The target was dihydrolipoamide acyltransferase from an unclassified Mycobacterium.

Target sequence: MPFVYKIKIPKLGMAVEAATLSAWLVEDGQTIAAGEPLYVAATDKVDQEITSPVSGVVKLIGVVEENYPAGTLIAEITAQ

Starting minibinder sequence: SLRRRLFEAWRRLLYRLIPGGRPSLPRISSDMSPEDRAVFRMALRVGQRARKSGSPAALEEAVRITERAVREVERARQ

In silico complex, binder last:
Amino acid sequence: MPFVYKIKIPKLGMAVEAATLSAWLVEDGQTIAAGEPLYVAATDKVDQEITSPVSGVVKLIGVVEENYPAGTLIAEITAQ
Amino acid sequence: SLRRRLFEAWRRLLYRLIPGGRPSLPRISSDMSPEDRAVFRMALRVGQRARKSGSPAALEEAVRITERAVREVERARQ
């Protein structure tokens, strides 16, 4: 049975409540393995590569260069 | 496809801009100098614009720009 994992922009620091989605490292609809690079999130001082927690097919939702509050849904991964 | 291969080439070049290469998870790039960070962010923007266009030519240009940046950064680190 397929599971849809919600990918949410993370809190990049204790006092940091938002991050910019700087880049998608995959294409929409791509099959990705757990641990493979998914996107780059950034603040003024930090750039962080975020990898996928699961394997599956990626649906991209977030828009590059948009600043989102932590917890905002930016992608879904449908497990096989 | 040619488009996918060019995007993957750009992505591989991105990691060469990160001091120490691609680390274990979770990953934080807070140890970049302001100069290294500016180059990294430029490479991100160039690749993302090319990805959005979908054009193999745009992706090829993004690869060339990023490759030049990598050479300059790696030379400076020696």

All structures and binding outcomes described here were predicted by computation rather than measured.

## Mutant 1: Arg51 to Ser

Swapping binder Arg51 to Ser placed the mutant below the starting design in predicted binding. Arg51, in the second helix, had rested against target Trp24, and with serine the complex could not be modelled reliably. Serine is probably too short to cover an indole ring as arginine can. The starting sequence remained the working design.

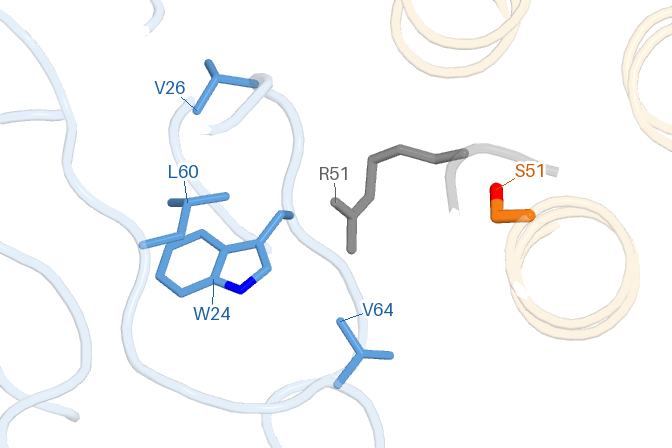
Binder Arg51 to Ser, with the old side chain gray, the new one orange, and target Trp24, Val26, Leu60 and Val64 blue. Throughout, dashed lines are the polar contacts of just the one model drawn; the text counts only contacts that most of the models share.

## Mutant 2: Leu14 to Val

The Leu14 to Val mutant, built from the working design, was the stronger predicted binder. Leu14, in the binder's first helix, had only grazed target Leu25, and valine made no lasting contact, so the contacts do not explain the gain. Val14 was carried forward.

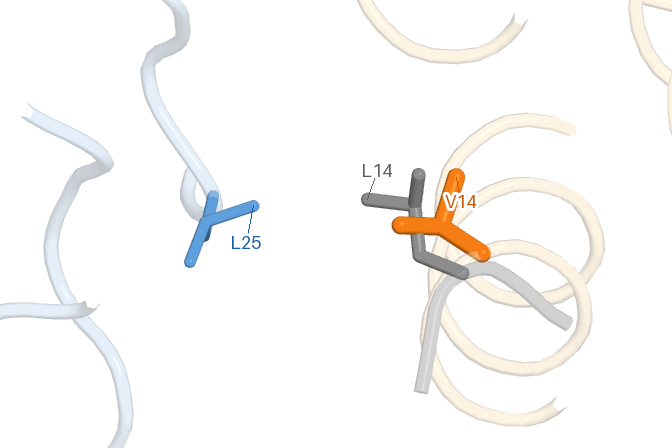
Binder Leu14 to Val, shown with target Leu25.

## Mutant 3: Arg22 to Gln and Gln48 to Glu

With Arg22 to Gln and Gln48 to Glu, predicted binding weakened. Binder loop position 22 had no persistent contact before or after. In the second helix, Gln48 had lain against target Ala23 and Val64 and hydrogen-bonded to the Trp24 backbone, whereas glutamate kept only Val64. That loss may have contributed, but the effects of the swaps could not be separated, and neither was kept.

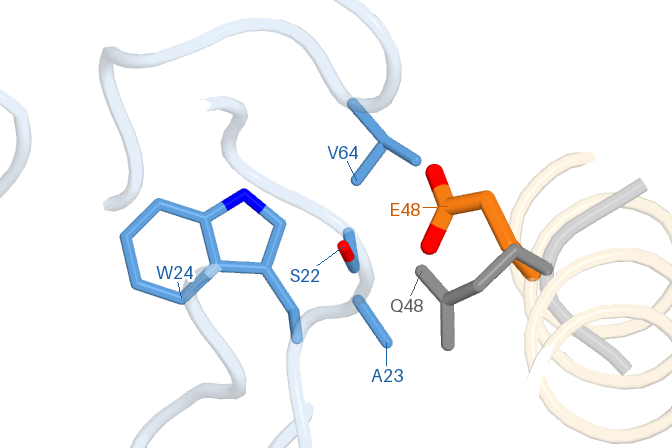
Binder Gln48 to Glu, with target Ser22, Ala23, Trp24 and Val64.

## Mutant 4: Arg11 to Ser

Incorporating Arg11 to Ser reduced predicted affinity. From the first helix, arginine had leaned on target Leu25 and hydrogen-bonded to its backbone, while serine scarcely reached it, which suggests that length mattered. Binder Phe40 picked up target Val40, but binder Ile28 lost target Asp47 and Glu49. Arg11 stayed.

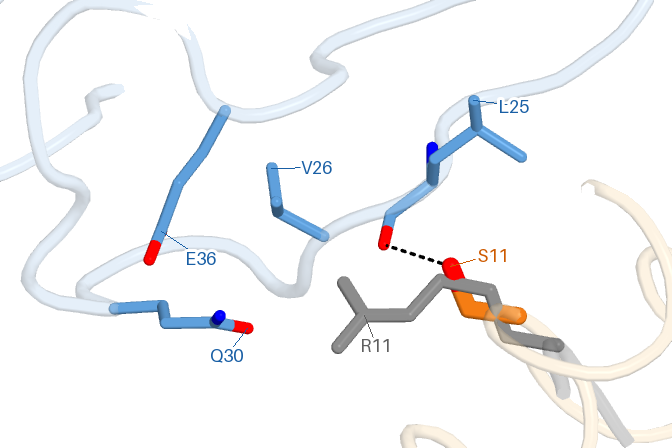
Binder Arg11 to Ser, with target Leu25, Val26, Gln30 and Glu36.

## Mutant 5: Arg22 to Glu

The Arg22 to Glu mutant gave a large loss of predicted affinity. Although this loop arginine had no stable contact in the working design, the mutant had no dependable docking arrangement and was dropped. In the starting complex Arg22 had formed a salt bridge with target Glu49, so repulsion between acidic side chains is a plausible cause.

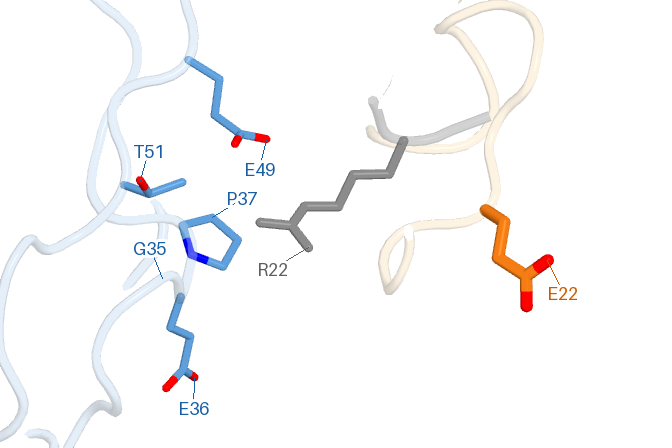
Binder Arg22 to Glu, overlaid on the earlier pose, with target Gly35, Glu36, Pro37, Glu49 and Thr51.

## Mutant 6: Arg27 to Gly

Next to the working design, the Arg27 to Gly mutant was predicted to bind better. The loop arginine had no regular partner on the target, and glycine just brushed target Gln48. So light a contact explains little, though glycine's backbone freedom may have helped the loop settle against the target strand. Gly27 joined Val14 in the working design.

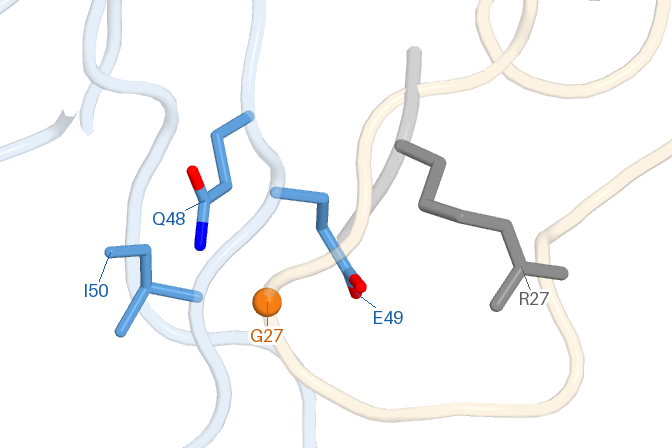
Binder Arg27 to Gly, with the old binder overlaid on the new pose beside target Gln48, Glu49 and Ile50.

## Mutant 7: Ile28 to Gln

The prediction for Ile28 to Gln put it below the working design. The loop isoleucine had lightly touched target Gln48 and Glu49, and glutamine held neither. Binder Pro23 gained contact with target Glu49, but binder Ser29 lost its packing and hydrogen bond to target Asp47. Isoleucine may have helped position its neighbour, and it was retained.

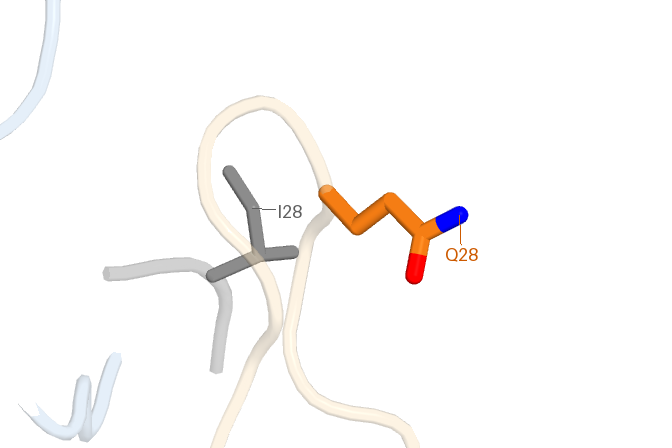
Binder Ile28 to Gln, with the old binder overlaid on the new pose and no target residue near enough to draw.

## Mutant 8: Ser29 to Ile

Made from the working design, the Ser29 to Ile mutant was by far the weaker predicted binder. The loop serine had sat against target Val46 and Asp47 and hydrogen-bonded to the Asp47 backbone. The mutant could not be placed with confidence, perhaps because the loop, as it then stood, could not accommodate a branched side chain. The working design was unchanged.

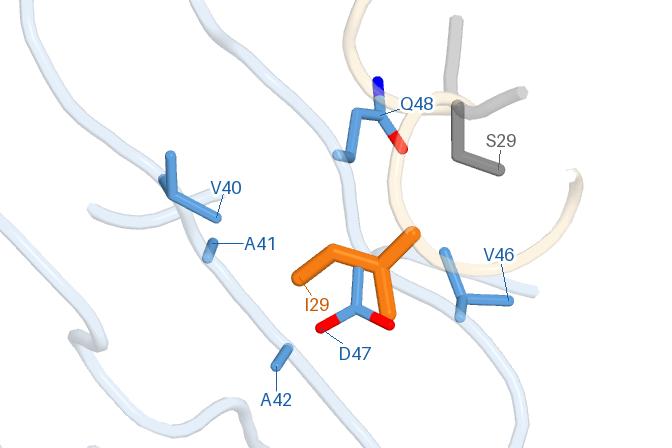
Binder Ser29 to Ile, overlaid on the earlier pose, with target residues including Val46, Asp47 and Gln48.

## Mutant 9: Leu25 to Gly and Ser29 to Ile

With the loop swaps Leu25 to Gly and Ser29 to Ile, predicted binding improved greatly. Binder position 25 had no sustained contact either way. Ile29 gave up serine's contact with target Val46 but lay against Asp47, pairing with it backbone to backbone. Binder Pro23 now met target Glu49, the binder Pro26 backbone hydrogen-bonded to target Gln48, and binder Arg37 bonded to the target Asp44 backbone.

Because Ile29 alone had fared so poorly, Gly25 made the difference in this pairing, probably by letting the loop rearrange along the target strand. Whether Gly25 would have helped alone was not tested. Both swaps were carried forward.

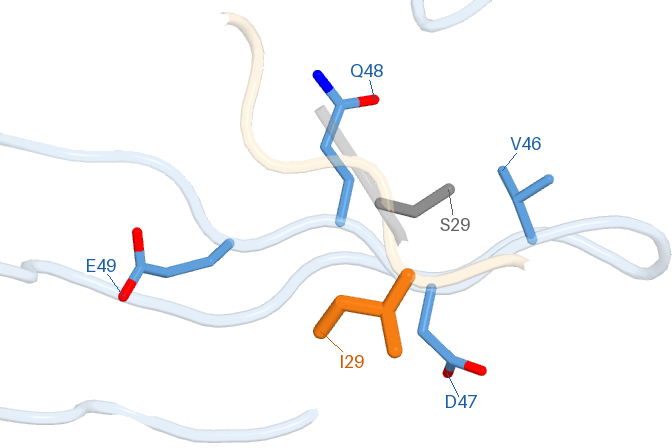
Binder Ser29 to Ile, with target Val46, Asp47, Gln48 and Glu49.

## Mutant 10: Phe7 to Gly

Introducing Phe7 to Gly sharply reduced predicted affinity. The ring, on the first helix, had covered target Leu25, Val26 and Glu27, and glycine held none of them. Binder Arg51 also left target Trp24 for a salt bridge with Glu27. Lost packing is the likely cause, and glycine may have loosened the helix too. Phe7 was kept.

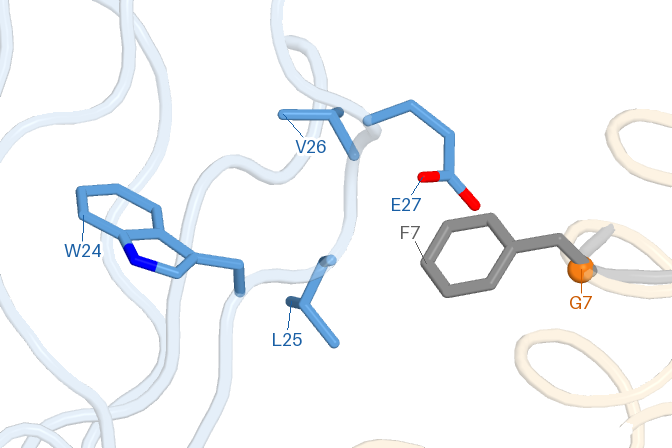
Binder Phe7 to Gly, with target Trp24, Leu25, Val26 and Glu27.

## Mutant 11: Phe7 to Val and Gln48 to Asn

Phe7 to Val with Gln48 to Asn gave a large predicted affinity loss. The binder docked differently, and Val7 did not retain the ring's contacts. Binder Gln48 had engaged target Ala23, Trp24 and Val64, whereas Asn48 met target Val46 and hydrogen-bonded to the Asp47 backbone. Either shortened side chain could have unsettled the original arrangement, and both were discarded.

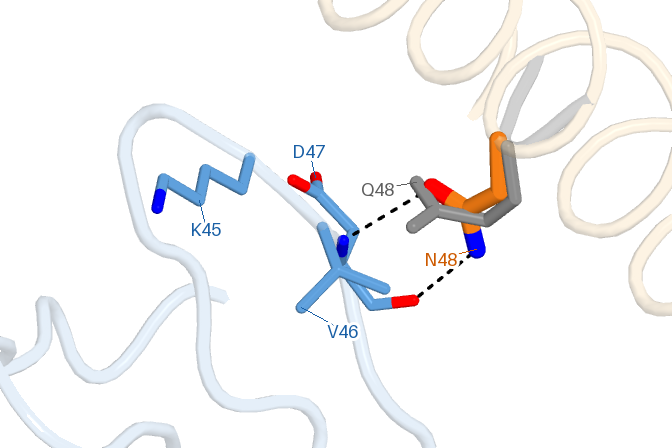
Binder Gln48 to Asn, with the old binder overlaid on the new pose beside target Lys45, Val46 and Asp47.

## Mutant 12: Arg11 to Leu and Phe40 to Gln

Compared with the working design, the mutant carrying Arg11 to Leu and Phe40 to Gln was predicted to bind far worse. No trustworthy complex emerged. Leucine cannot make arginine's side-chain hydrogen bond to the target Leu25 backbone, and glutamine removed a ring on the second helix that had rested on target Asp47. Either loss could have mattered, and neither swap was adopted.

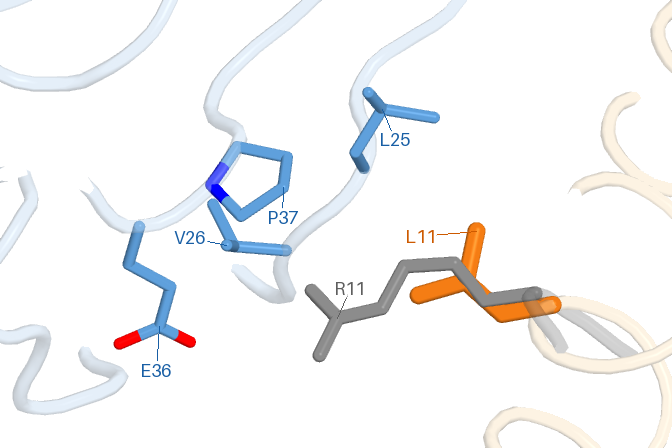
Binder Arg11 to Leu, with target Leu25, Val26, Glu36 and Pro37.

## Mutant 13: Tyr15 to Leu

Modelling placed Tyr15 to Leu below the working design. This tyrosine in the first helix had packed against target Glu49 and hydrogen-bonded to it, while leucine, lacking the hydroxyl, touched target Pro37 instead. Binder Ile28 and Phe40 gained target Val46 and Val40, respectively, but the contacts that binder Pro23, Pro26 and Arg37 had acquired in mutant 9 disappeared. Tyrosine seemed to help align the wider interface, and it stayed.

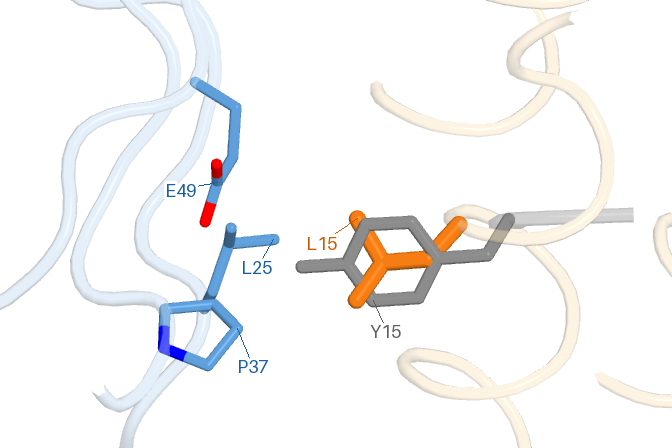
Binder Tyr15 to Leu, with target Leu25, Pro37 and Glu49.

## Mutant 14: Phe7 to Leu and Pro26 to Val

The mutant built with Phe7 to Leu and Pro26 to Val was much the weaker predicted binder. Leu7 still reached target Leu25, Val26 and Glu27, but Val26 in the binder loop lost proline's backbone hydrogen bond to target Gln48. The binder shifted, making some new packing contacts while its Arg4 came off target Gln30, its Arg11 stopped packing against target Leu25, and its Tyr15 lost the bond to target Glu49. The shift could not be assigned to one swap, and both were dropped.

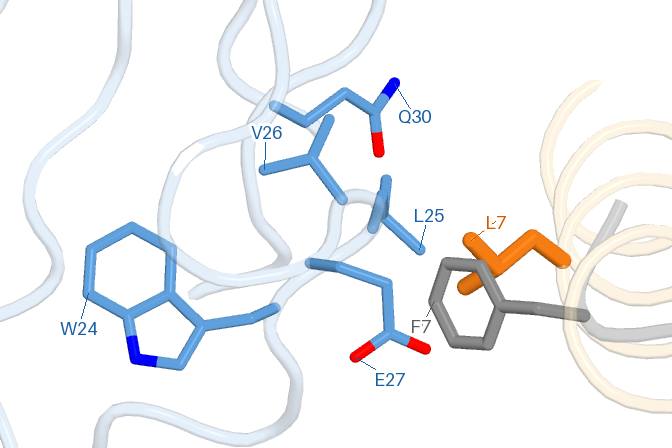
Binder Phe7 to Leu, with target Trp24, Leu25, Val26, Glu27 and Gln30.

## Mutant 15: Phe7 to Ala

With Phe7 to Ala, predicted binding weakened greatly. The binder's placement became uncertain without the ring that had covered target Leu25, Val26 and Glu27. Alanine favors helices, so this result, alongside the glycine one, points more to missing bulk than to helix disruption. Phe7 remained.

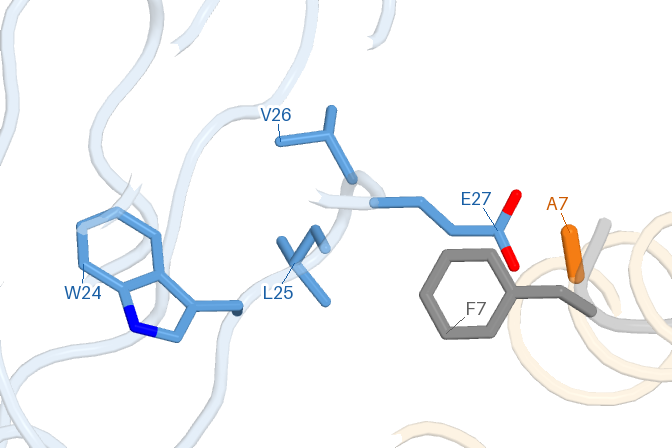
Binder Phe7 to Ala, overlaid on the earlier pose, with target Trp24, Leu25, Val26 and Glu27.

## Mutant 16: Pro26 to Phe and Gln48 to Glu

Incorporating Pro26 to Phe and Gln48 to Glu left predicted affinity about the same. Binder Phe26 preserved the backbone hydrogen bond to target Gln48, so that bond did not require proline. Binder Glu48 again kept target Val64 while losing Ala23 and Trp24. Either those contacts were dispensable here or Phe26 compensated. The working design was left as it was.

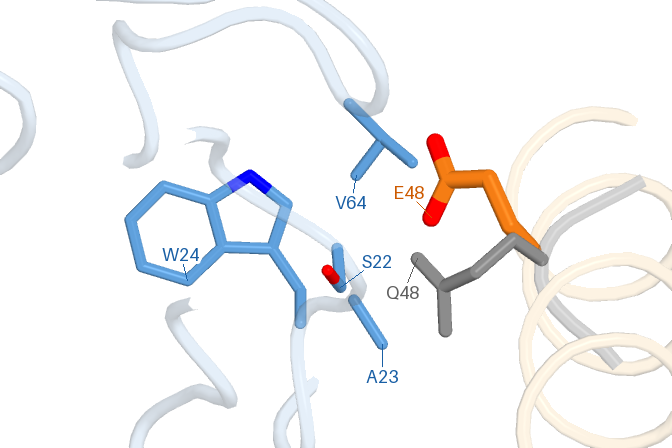
Binder Gln48 to Glu, with target Ser22, Ala23, Trp24 and Val64.

## Mutant 17: Arg22 to Thr and Arg45 to Lys

Arg22 to Thr with Arg45 to Lys produced a large loss in computed affinity. By now binder Arg22 lay against target Pro37 and Glu49, formed a salt bridge with Glu49 and hydrogen-bonded to the Gly35 backbone. Threonine kept none of this. On the second helix, Lys45 only skimmed target Glu65, where arginine had packed, and binder Arg37 lost its bond to target Asp44. Position 22 is the likelier cause, though it was not isolated. Neither swap was kept.

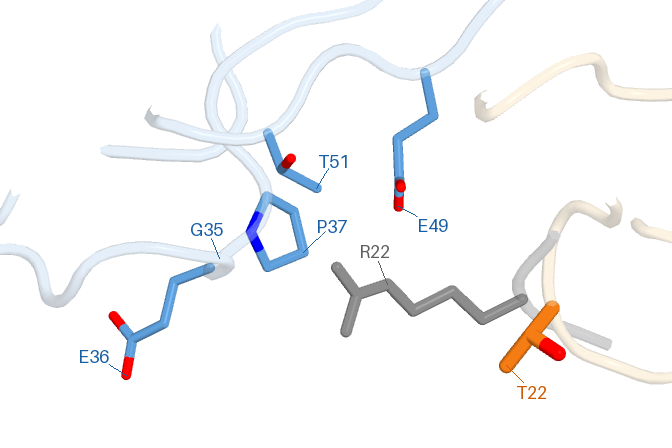
Binder Arg22 to Thr, with target Gly35, Glu36, Pro37, Glu49 and Thr51.

## Mutant 18: Arg22 to His and Phe40 to Tyr

Beside the working design, the mutant with Arg22 to His and Phe40 to Tyr was expected to bind far worse. Histidine still touched and hydrogen-bonded to target Glu49 but lacked the salt bridge and the reach to Gly35 and Pro37. Tyr40 stayed on target Asp47, while binder Trp10, Pro23 and Pro26 lost contacts. A shorter, mostly neutral histidine may replace arginine poorly, although the added hydroxyl of Tyr40 could also have contributed. Both swaps were set aside.

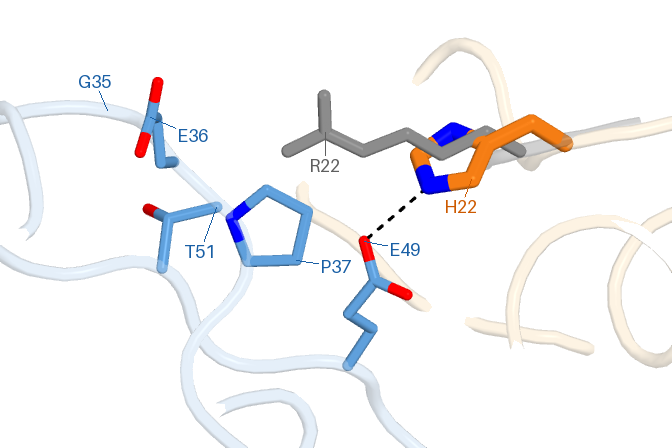
Binder Arg22 to His, with target Gly35, Glu36, Pro37, Glu49 and Thr51.

## Mutant 19: Arg4 to Lys and Arg11 to Asp

The prediction for Arg4 to Lys with Arg11 to Asp fell far below the working design. On the first helix, Arg4 had formed a salt bridge with target Glu27 and touched Gln30, while Arg11 had held target Leu25. The mutant yielded no reliable complex and was not kept. Lysine preserves the charge, so the short, acidic Asp11 is the more plausible culprit, but the pair leaves that open.

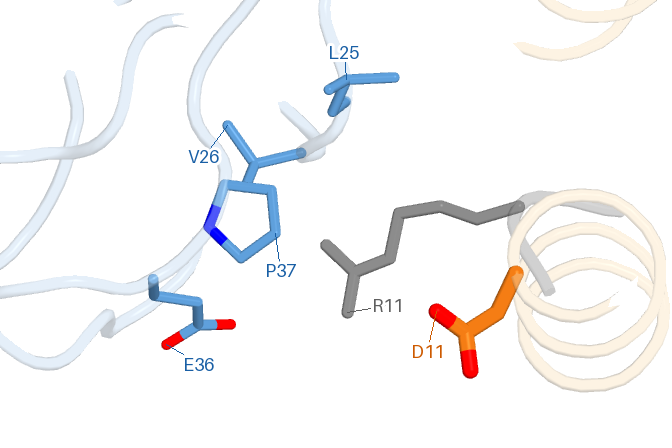
Binder Arg11 to Asp, overlaid on the earlier pose, with target Leu25, Val26, Glu36 and Pro37.

## The final design

The best design overall was mutant 9, which carried Leu14 to Val, Leu25 to Gly, Arg27 to Gly and Ser29 to Ile. It was predicted to bind far better than the start, with a confidently modelled interface.

Final sequence: SLRRRLFEAWRRLVYRLIPGGRPSGPGIISDMSPEDRAVFRMALRVGQRARKSGSPAALEEAVRITERAVREVERARQ

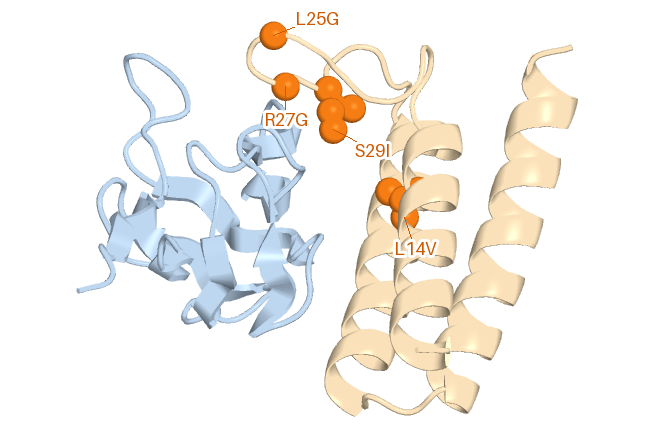
The whole final complex, with the target pale blue, the binder pale orange, and side chains that differ from the start as orange spheres.

## What this target wants from a binder

On the binder's first helix, the predictions favored a large ring at position 7 over target Leu25, Val26 and Glu27, a long hydrogen-bond donor such as Arg11 reaching the target Leu25 backbone, and Tyr15 bonding to target Glu49.

In the binder loop, they favored Arg22 against target Glu49, hydrophobic Ile28, and glycines at 25 and 27. That flexibility probably let the backbone of binder Pro26, Gly27 and Ile29 hydrogen-bond to target Gln48, Glu49 and Asp47, respectively. Ile29 was favored only together with Gly25.

On the second helix, they favored long Arg51 over serine against target Trp24. Binder Arg37 and Arg41 formed salt bridges with target Asp47, and binder Leu44 covered target Ala23 and Val40, though none of these three was varied. Binder Arg4, Phe40, Arg45 and Gln48 also lined the interface but changed only in pairs, so their requirements are less certain.

The predictions argued against shrinking binder Phe7, replacing Tyr15 with a purely nonpolar side chain, shortening the arginines at 11, 22 and 51, and bringing negative charge to position 22 beside this acidic surface.